Side-chain swaps in a minibinder against archaeal Rpo11

The target was the archaeal DNA-directed RNA polymerase subunit Rpo11.

Target sequence: MPEMELRPISVTDNELEVEVIGENETILNPLKVRLLLDDDVELAEYIIEHPFLSNPKIFMRTRKGDATKALTRALKALQKEYKDFEKAFEDAVPTEQKE

Starting binder sequence: MDEETKELLKIAAKHMRRANKLINSDDIDIEAADKELDIFHAALKKAREKYPNGEVMDAYQEIAANN

Predicted structure:
Amino acid sequence: MPEMELRPISVTDNELEVEVIGENETILNPLKVRLLLDDDVELAEYIIEHPFLSNPKIFMRTRKGDATKALTRALKALQKEYKDFEKAFEDAVPTEQKE
Amino acid sequence: MDEETKELLKIAAKHMRRANKLINSDDIDIEAADKELDIFHAALKKAREKYPNGEVMDAYQEIAANN
């Protein structure tokens, strides 16, 4: 899973705004997708105000339950997806010289 | 802001740092990071009982930057 650091900007029970620090924007859209798949998540968006001068921000709101728990569930799903992809790639390598 | 609340914000900052290390470790441990985020969230929630969220987050950012 790509490296990222989360810096909280605003935290309430049902809303979370975090700055994502790191140079890997490739995780933002998969994370948004996973958040939106969660029935408890009402909104999830990411904002890149200035690609060269600012870090992206993720904003999310839950209709039910704590926003931090919904974030953790999405992160677990992403981690599993990356692990499953790595395993499928390794298993698909045609010749593993087992003698 | 009273000293009890400042201590809660130091706790929140400490556990957010731990969560970030766990997310970025070679052996990524989201379950452990989830527990750190629970403590982080609970500390901020308690601070919001005494002070507005904007004030809490402003103080949190200063404390996190200094630790």

All structures and outcomes here were predicted rather than measured, and real binding may differ.

Variant 1. Gln61Val replaced a glutamine in the binder's third helix that hydrogen-bonded to the backbone of target Pro8. Predicted stability was essentially unchanged, so the starting design remained the current lead. Valine cannot form that bond and only grazed target Pro8 and Ile9, which suggested that the bond contributed little.

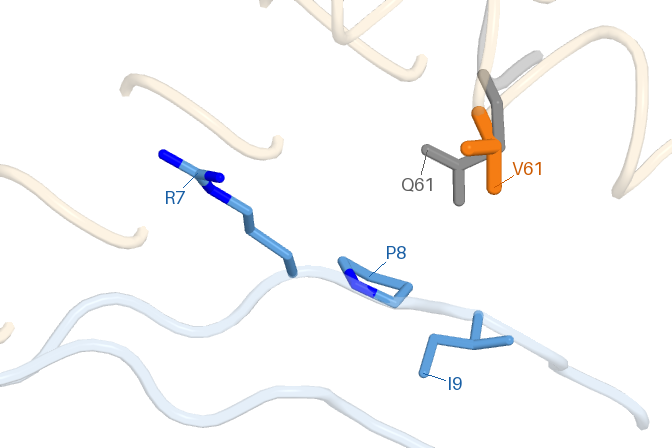
Gln61Val beside target Arg7, Pro8 and Ile9, with the old side chain in gray, the new one in orange and target residues in blue. Each close-up shows one of several predicted models, with close polar atoms joined by dashes; only those that persist from model to model count as bonds in the text.

Variant 2. Ile28Met lay in the loop between the first two helices, where isoleucine rested against target Met1 and Gln79 and bonded to Gln79 through its backbone. The swap was predicted to stabilize the complex and was kept. Methionine preserved those contacts, and binder Asp27 gained a backbone hydrogen bond to target Gln79. An unbranched side chain may have let the loop settle more comfortably.

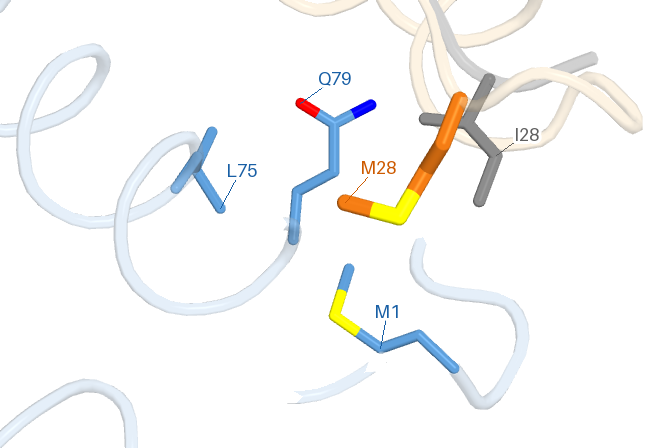
Ile28Met with target Met1, Leu75 and Gln79.

Variant 3. Tyr60Arg exchanged a third-helix ring that lay against target Pro8 for a flexible, charged chain. It was predicted to destabilize the complex severely. The binder could no longer be placed reliably, so its new contacts were unknown. Aromatic rings stack well on proline, and losing that pairing was a plausible cause.

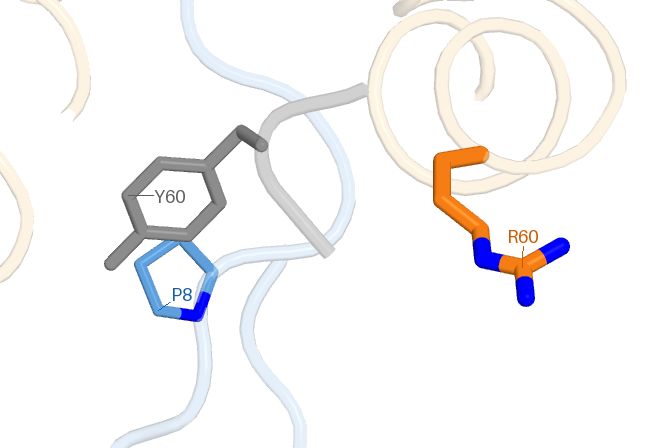
Tyr60Arg near target Pro8, with the variant laid onto the earlier design's pose.

Variant 4. Ile30Glu put an acid early in the second helix, where isoleucine touched target Leu75 and Lys76. Predicted to stabilize the complex, it joined the current lead. Glutamate lay against target Thr72 and Arg73, and nearby contacts shifted. Binder Ile23 reached target Leu75, the backbones of binder Ser25 and Asp26 bonded to target Gln79 in place of Asp27, and binder Met28 stopped packing against target Met1 and Gln79. The benefit may have come from this rearrangement, or from placing a negative charge near a basic patch.

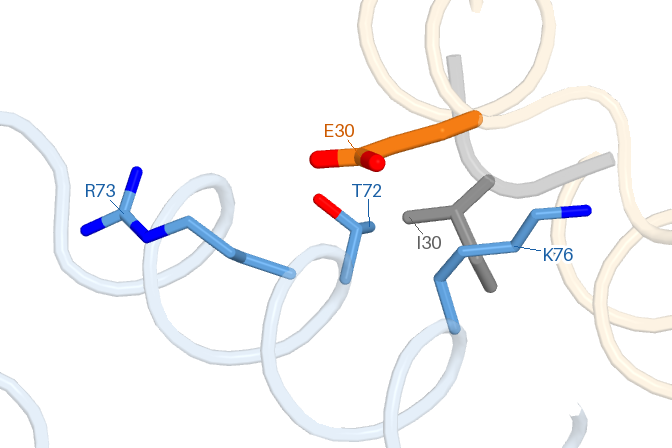
Ile30Glu with target Thr72, Arg73 and Lys76, the old binder laid onto the new pose.

Variant 5. Leu37Ile moved the branch point of a second-helix side chain that contacted target Thr68. This was predicted to destabilize the complex, and leucine stayed. Isoleucine touched both Thr68 and Thr72 of the target, but binder Glu30 lost its packing against Thr72 and binder Asp34 its hydrogen bond there. Branching next to the backbone suits helices less well and may have disturbed the local fit.

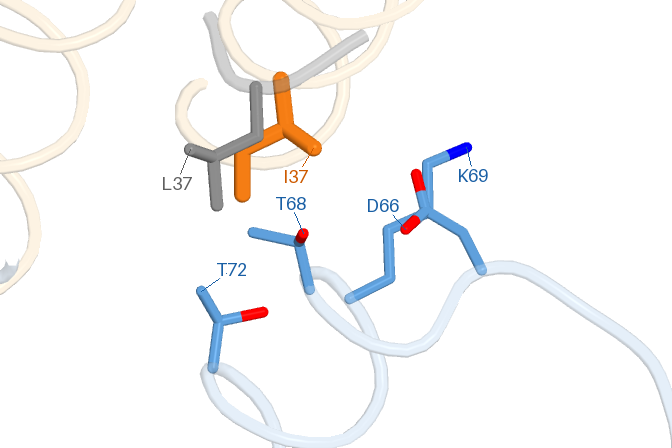
Leu37Ile among target Asp66, Thr68, Lys69 and Thr72.

Variant 6. His41Asn shrank a second-helix residue that touched target Val11 and Asp13 and hydrogen-bonded to target Asp66 and the Thr12 backbone. The change was predicted to stabilize the complex and was carried forward. Asparagine traded those contacts for a hydrogen bond to target Thr68, while binder Asn53 gained one to target Ser10. A compact amide perhaps fitted this polar spot with less strain than a ring.

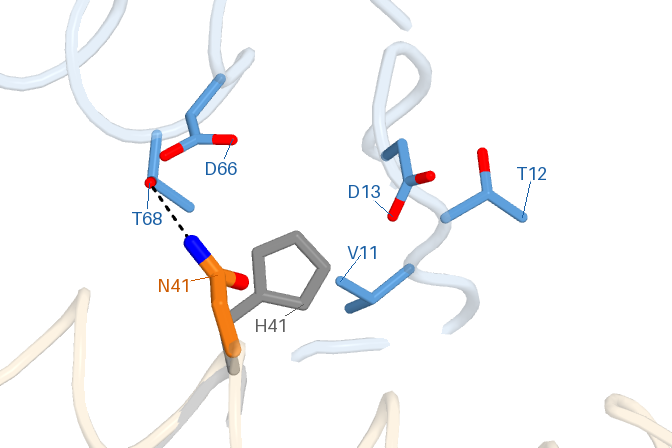
His41Asn with target Val11, Thr12, Asp13, Asp66 and Thr68.

Variant 7. Asn53Asp turned the third-helix amide that bonded to target Ser10 into an acid. The complex was predicted to be about as stable as before, and the swap was not kept. Aspartate made no lasting target contact, and the salt bridge from binder Arg48 to target Asp13 also disappeared. Neither that bridge nor the Ser10 bond seemed essential.

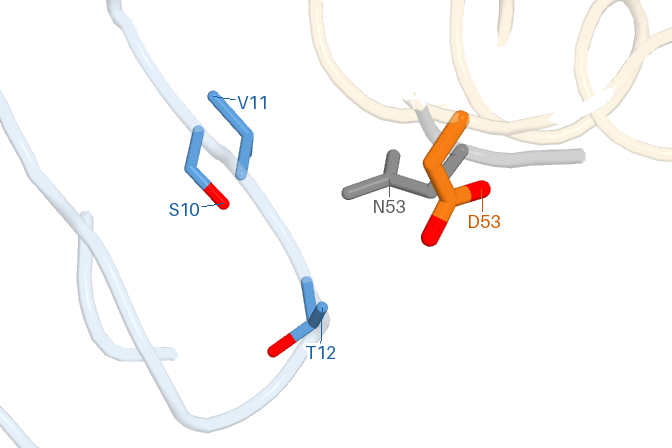
Asn53Asp near target Ser10, Val11 and Thr12.

Variant 8. Asn24Asp+Arg48Met altered two distant sites. In the first helix, Asn24 touched target Glu3 and bonded to the Met4 backbone; in the second, Arg48 bonded to the backbone of target Val11 and paired with Asp13. Together the swaps were predicted to destabilize the complex greatly. Aspartate kept the backbone bond but brought a negative charge close to Glu3, while methionine merely brushed Val11. Charge repulsion, the loss of arginine's polar contacts, or both could have been responsible.

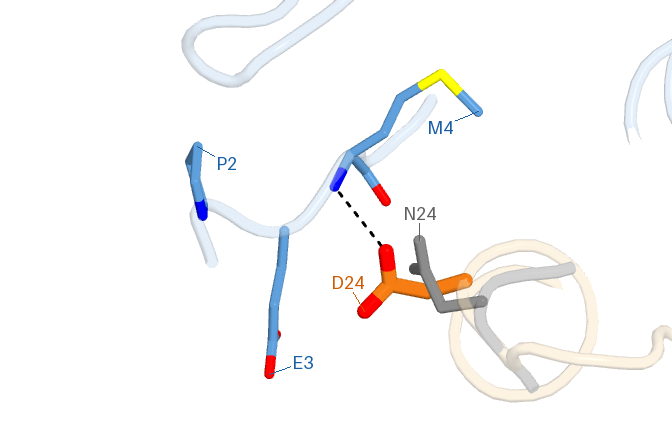
Asn24Asp beside target Pro2, Glu3 and Met4.

Variant 9. Leu37Arg introduced a charge where leucine rested on target Thr68. A large destabilization was predicted. Arginine still touched Thr68 and added a hydrogen bond to target Thr72, but binder Met28 and Glu30 both lost contact with Thr72. The new bond probably could not repay the cost of fitting a long, charged side chain into leucine's space.

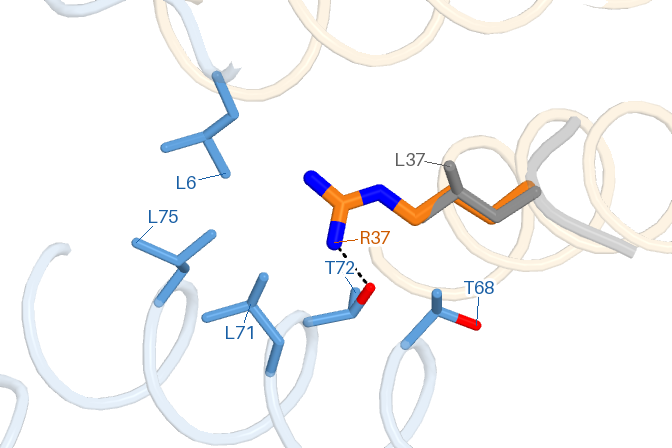
Leu37Arg with target Leu6, Thr68, Leu71, Thr72 and Leu75.

Variant 10. Ala19Leu+Asn24Arg enlarged two first-helix residues. Ala19 had no consistent target contact, whereas Asn24 met target Glu3 and the Met4 backbone. The pair was predicted to stabilize the complex, and both swaps entered the current lead. Leucine reached target Thr72, and arginine lay along target Pro2, Glu3 and Met4 with the backbone bond intact. Binder Ile23 also gained packing against target Met4 and Leu6. Broader packing and a positive charge near Glu3 could each have helped, but neither swap was tested alone.

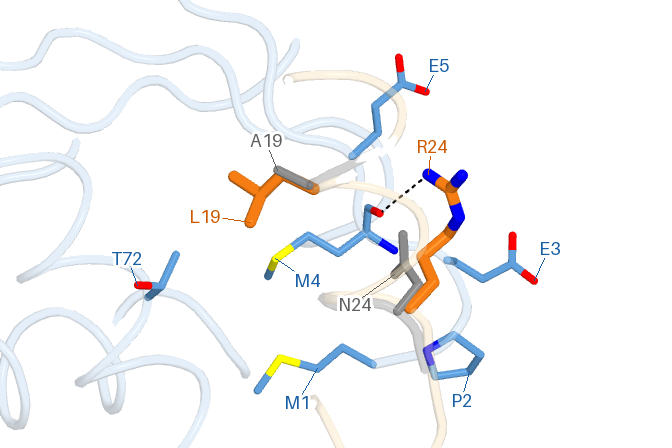
Ala19Leu+Asn24Arg with target Met1 through Glu5 and Thr72.

Variant 11. Met28Phe placed a ring in the loop, where methionine by now lay against target Leu75 and Lys76 and made backbone bonds to Lys76 and Gln79. The prediction showed no appreciable change in stability, so methionine stayed. Phenylalanine retained these contacts and added packing on Gln79, while binder Ile23 lost touch with target Leu75. The site appeared to accept either large hydrophobic side chain.

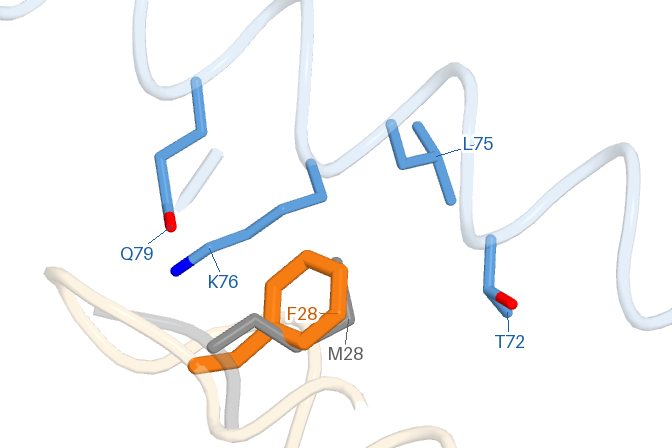
Met28Phe beside target Thr72, Leu75, Lys76 and Gln79.

Variant 12. Leu37Phe enlarged the leucine that now sat against target Thr68, Lys69 and Thr72. It was predicted to destabilize the complex sharply. The ring contacted target Thr68 and Leu71 instead, binder Leu19 left target Thr72, and binder Arg24 lost its bond to target Met4. The extra bulk may have nudged the first helix out of place.

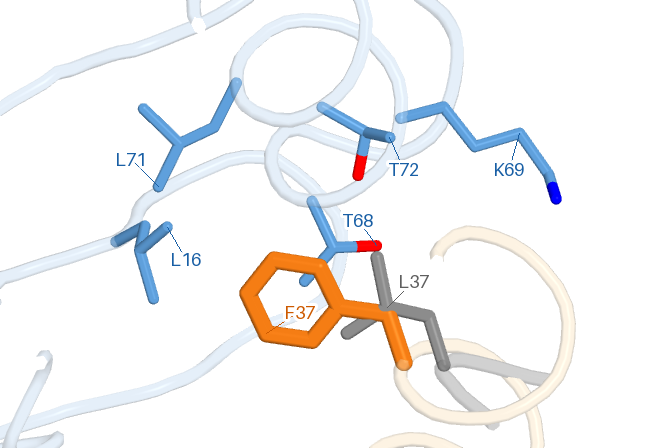
Leu37Phe among target Leu16, Thr68, Lys69, Leu71 and Thr72.

Variant 13. Glu30Asp shortened the acid that, in the current lead, leaned on target Lys76. Predicted stability held about level, and glutamate was retained. Aspartate touched the same lysine, so the exact length of the acidic side chain seemed unimportant.

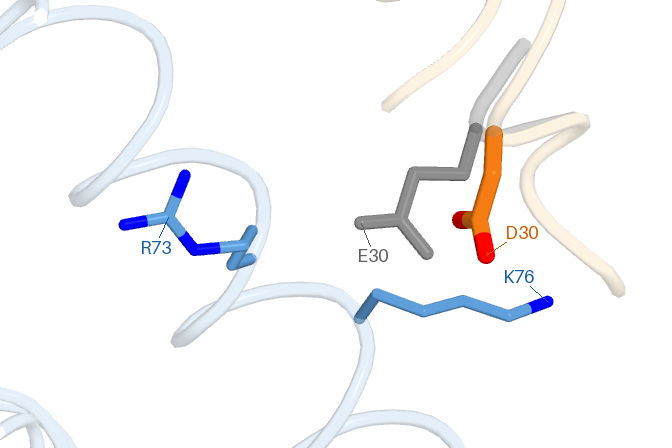
Glu30Asp near target Arg73 and Lys76.

Variant 14. Asn41Trp put the largest side chain where asparagine hydrogen-bonded to target Thr68. This variant was predicted to destabilize the complex heavily. Tryptophan spread over target Val11, Thr12 and Asp13 and bonded to Asp13, but the Thr68 bond vanished, as did packing by binder Leu19 on target Thr72 and binder Leu37 on target Lys69. As with the original histidine, a ring reaching toward this stretch may have compromised the fit elsewhere.

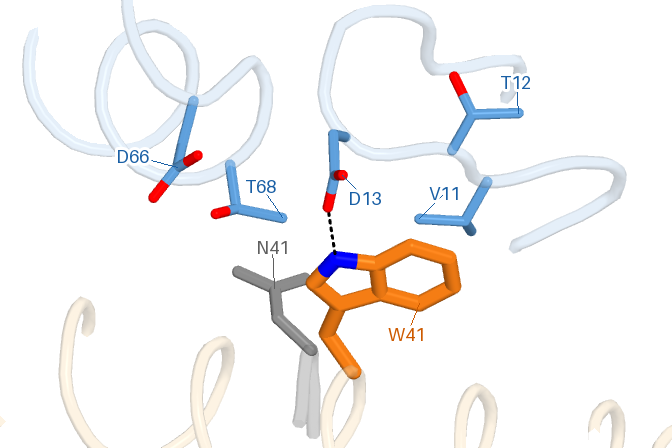
Asn41Trp with target Val11, Thr12, Asp13, Asp66 and Thr68.

Variant 15. Ser25Gln lengthened a loop residue whose backbone bonded to target Gln79. It was predicted neither to stabilize nor to destabilize the complex noticeably, and was set aside. The bond survived, although binder Asp26 lost a backbone bond to target Lys83. Because position 25 engaged the target through its main chain, its side chain probably mattered little.

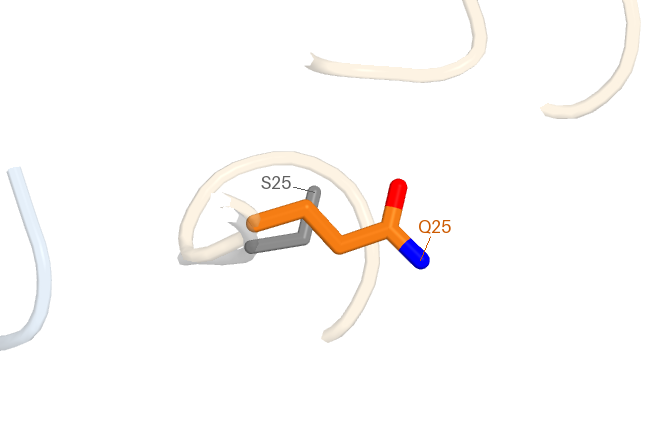
Ser25Gln, with no target residue close enough to be drawn.

Variant 16. Met28Gln+Asp34Gln replaced the loop methionine lying on target Leu75 and Lys76 and a second-helix aspartate touching target Lys69. The combination was predicted to destabilize the complex strongly. Binder Gln28 only skimmed target Lys76 and Lys80 and lost the position's backbone bonds, while Gln34 scarcely reached target Lys69. Removing a hydrophobic anchor and removing an acid near a lysine were both plausible costs that this variant could not separate.

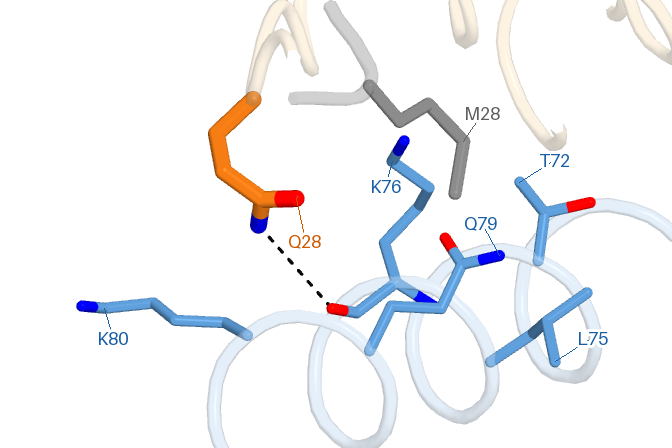
Met28Gln with target Thr72, Leu75, Lys76, Gln79 and Lys80.

Variant 17. Leu19Thr put a smaller, polar residue where leucine met target Thr72. Little changed in predicted stability, and the current lead stood. Threonine made only glancing contact with Thr72, while binder Phe40 picked up target Thr68. Leucine's packing thus looked dispensable, which hinted, without proving it, that Arg24 mattered more in variant 10.

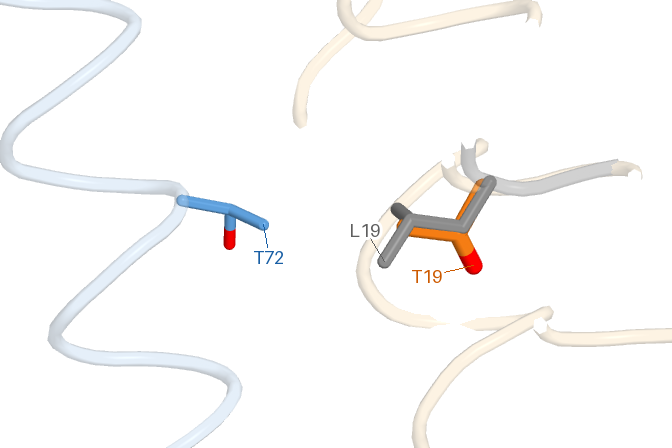
Leu19Thr beside target Thr72.

Variant 18. Met28Lys added a positive charge to the loop position that rested on target Leu75 and Lys76. The swap was predicted to destabilize the complex. Lysine touched and hydrogen-bonded to target Gln79 instead, and binder Ile23 also lost contact with target Leu75. A charged tip was probably a poor match for a hydrophobic spot flanked by target lysines.

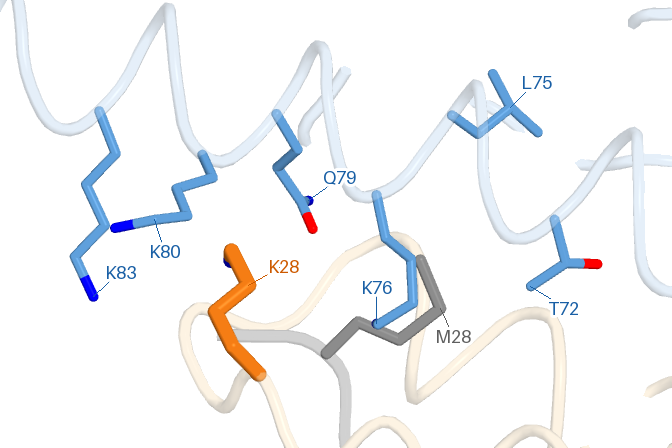
Met28Lys among target Thr72, Leu75, Lys76, Gln79, Lys80 and Lys83.

Variant 19. Leu19Lys+Asp38Asn changed the leucine on target Thr72 and a second-helix aspartate that formed a salt bridge with target Lys69 while sitting near target Asp66. The two were predicted to destabilize the complex and were dropped. Lysine touched and hydrogen-bonded to Thr72, asparagine made only a hydrogen bond to Lys69, and binder Arg24 lost its bond to target Met4. Losing the salt bridge may have outweighed any relief of repulsion from Asp66, or the new lysine may have suited the basic target helix poorly.

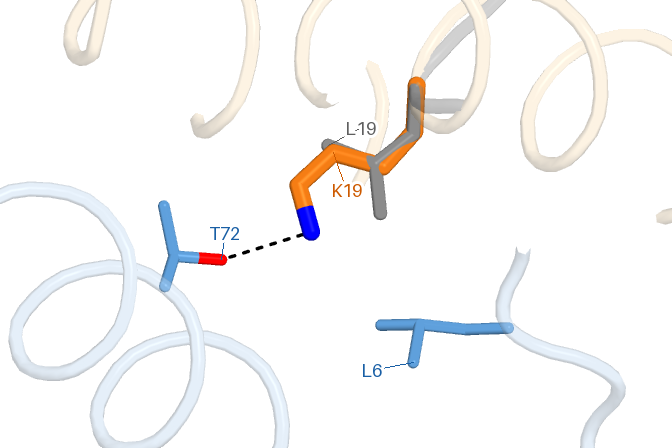
Leu19Lys near target Leu6 and Thr72.

The best design overall was variant 10, which carried Ala19Leu+Asn24Arg+Ile28Met+Ile30Glu+His41Asn. It was predicted to form a far more stable complex than the starting design, with a confidently modelled interface.

Final binder sequence: MDEETKELLKIAAKHMRRLNKLIRSDDMDEEAADKELDIFNAALKKAREKYPNGEVMDAYQEIAANN

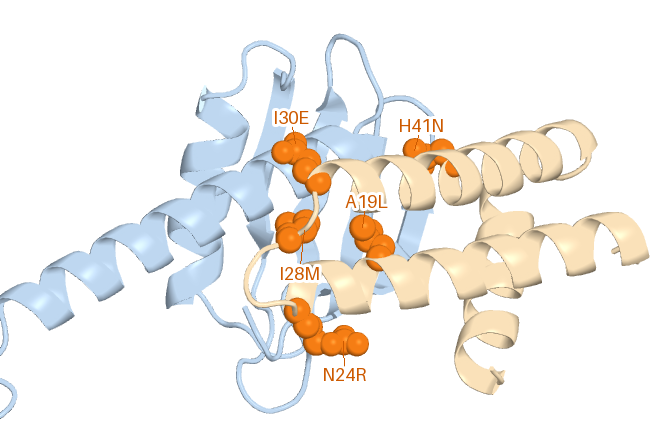
The whole final complex, with the target in pale blue, the binder in pale orange and side chains that differ from the start as orange spheres.

Along the target's N-terminal stretch, the predictions favored an aromatic residue at binder position 60 against target Pro8, within a hydrophobic cover formed with binder Met16, Phe40, Leu44 and Met57. Binder Asn20, Arg24 and Arg48 hydrogen-bonded to the target backbone there. Arginine at 24 belonged to a favorable pair of swaps, whereas an acid at 24 combined with the loss of Arg48 was strongly disfavored.

Along the target helix, the predictions favored leucine at binder position 37, a small polar residue at 41, a large hydrophobic residue at 28 and an acid at 30, with the loop backbone bonding to target Gln79. The acids at binder positions 34 and 38 also appeared worth keeping near target Lys69, though they were changed only in pairs. Positions 19, 25, 53 and 61 each tolerated a swap. The changes to avoid were positive charge at 28, 37 or 60, a different shape at 37 and bulk at 41, even where the new side chain added a hydrogen bond of its own.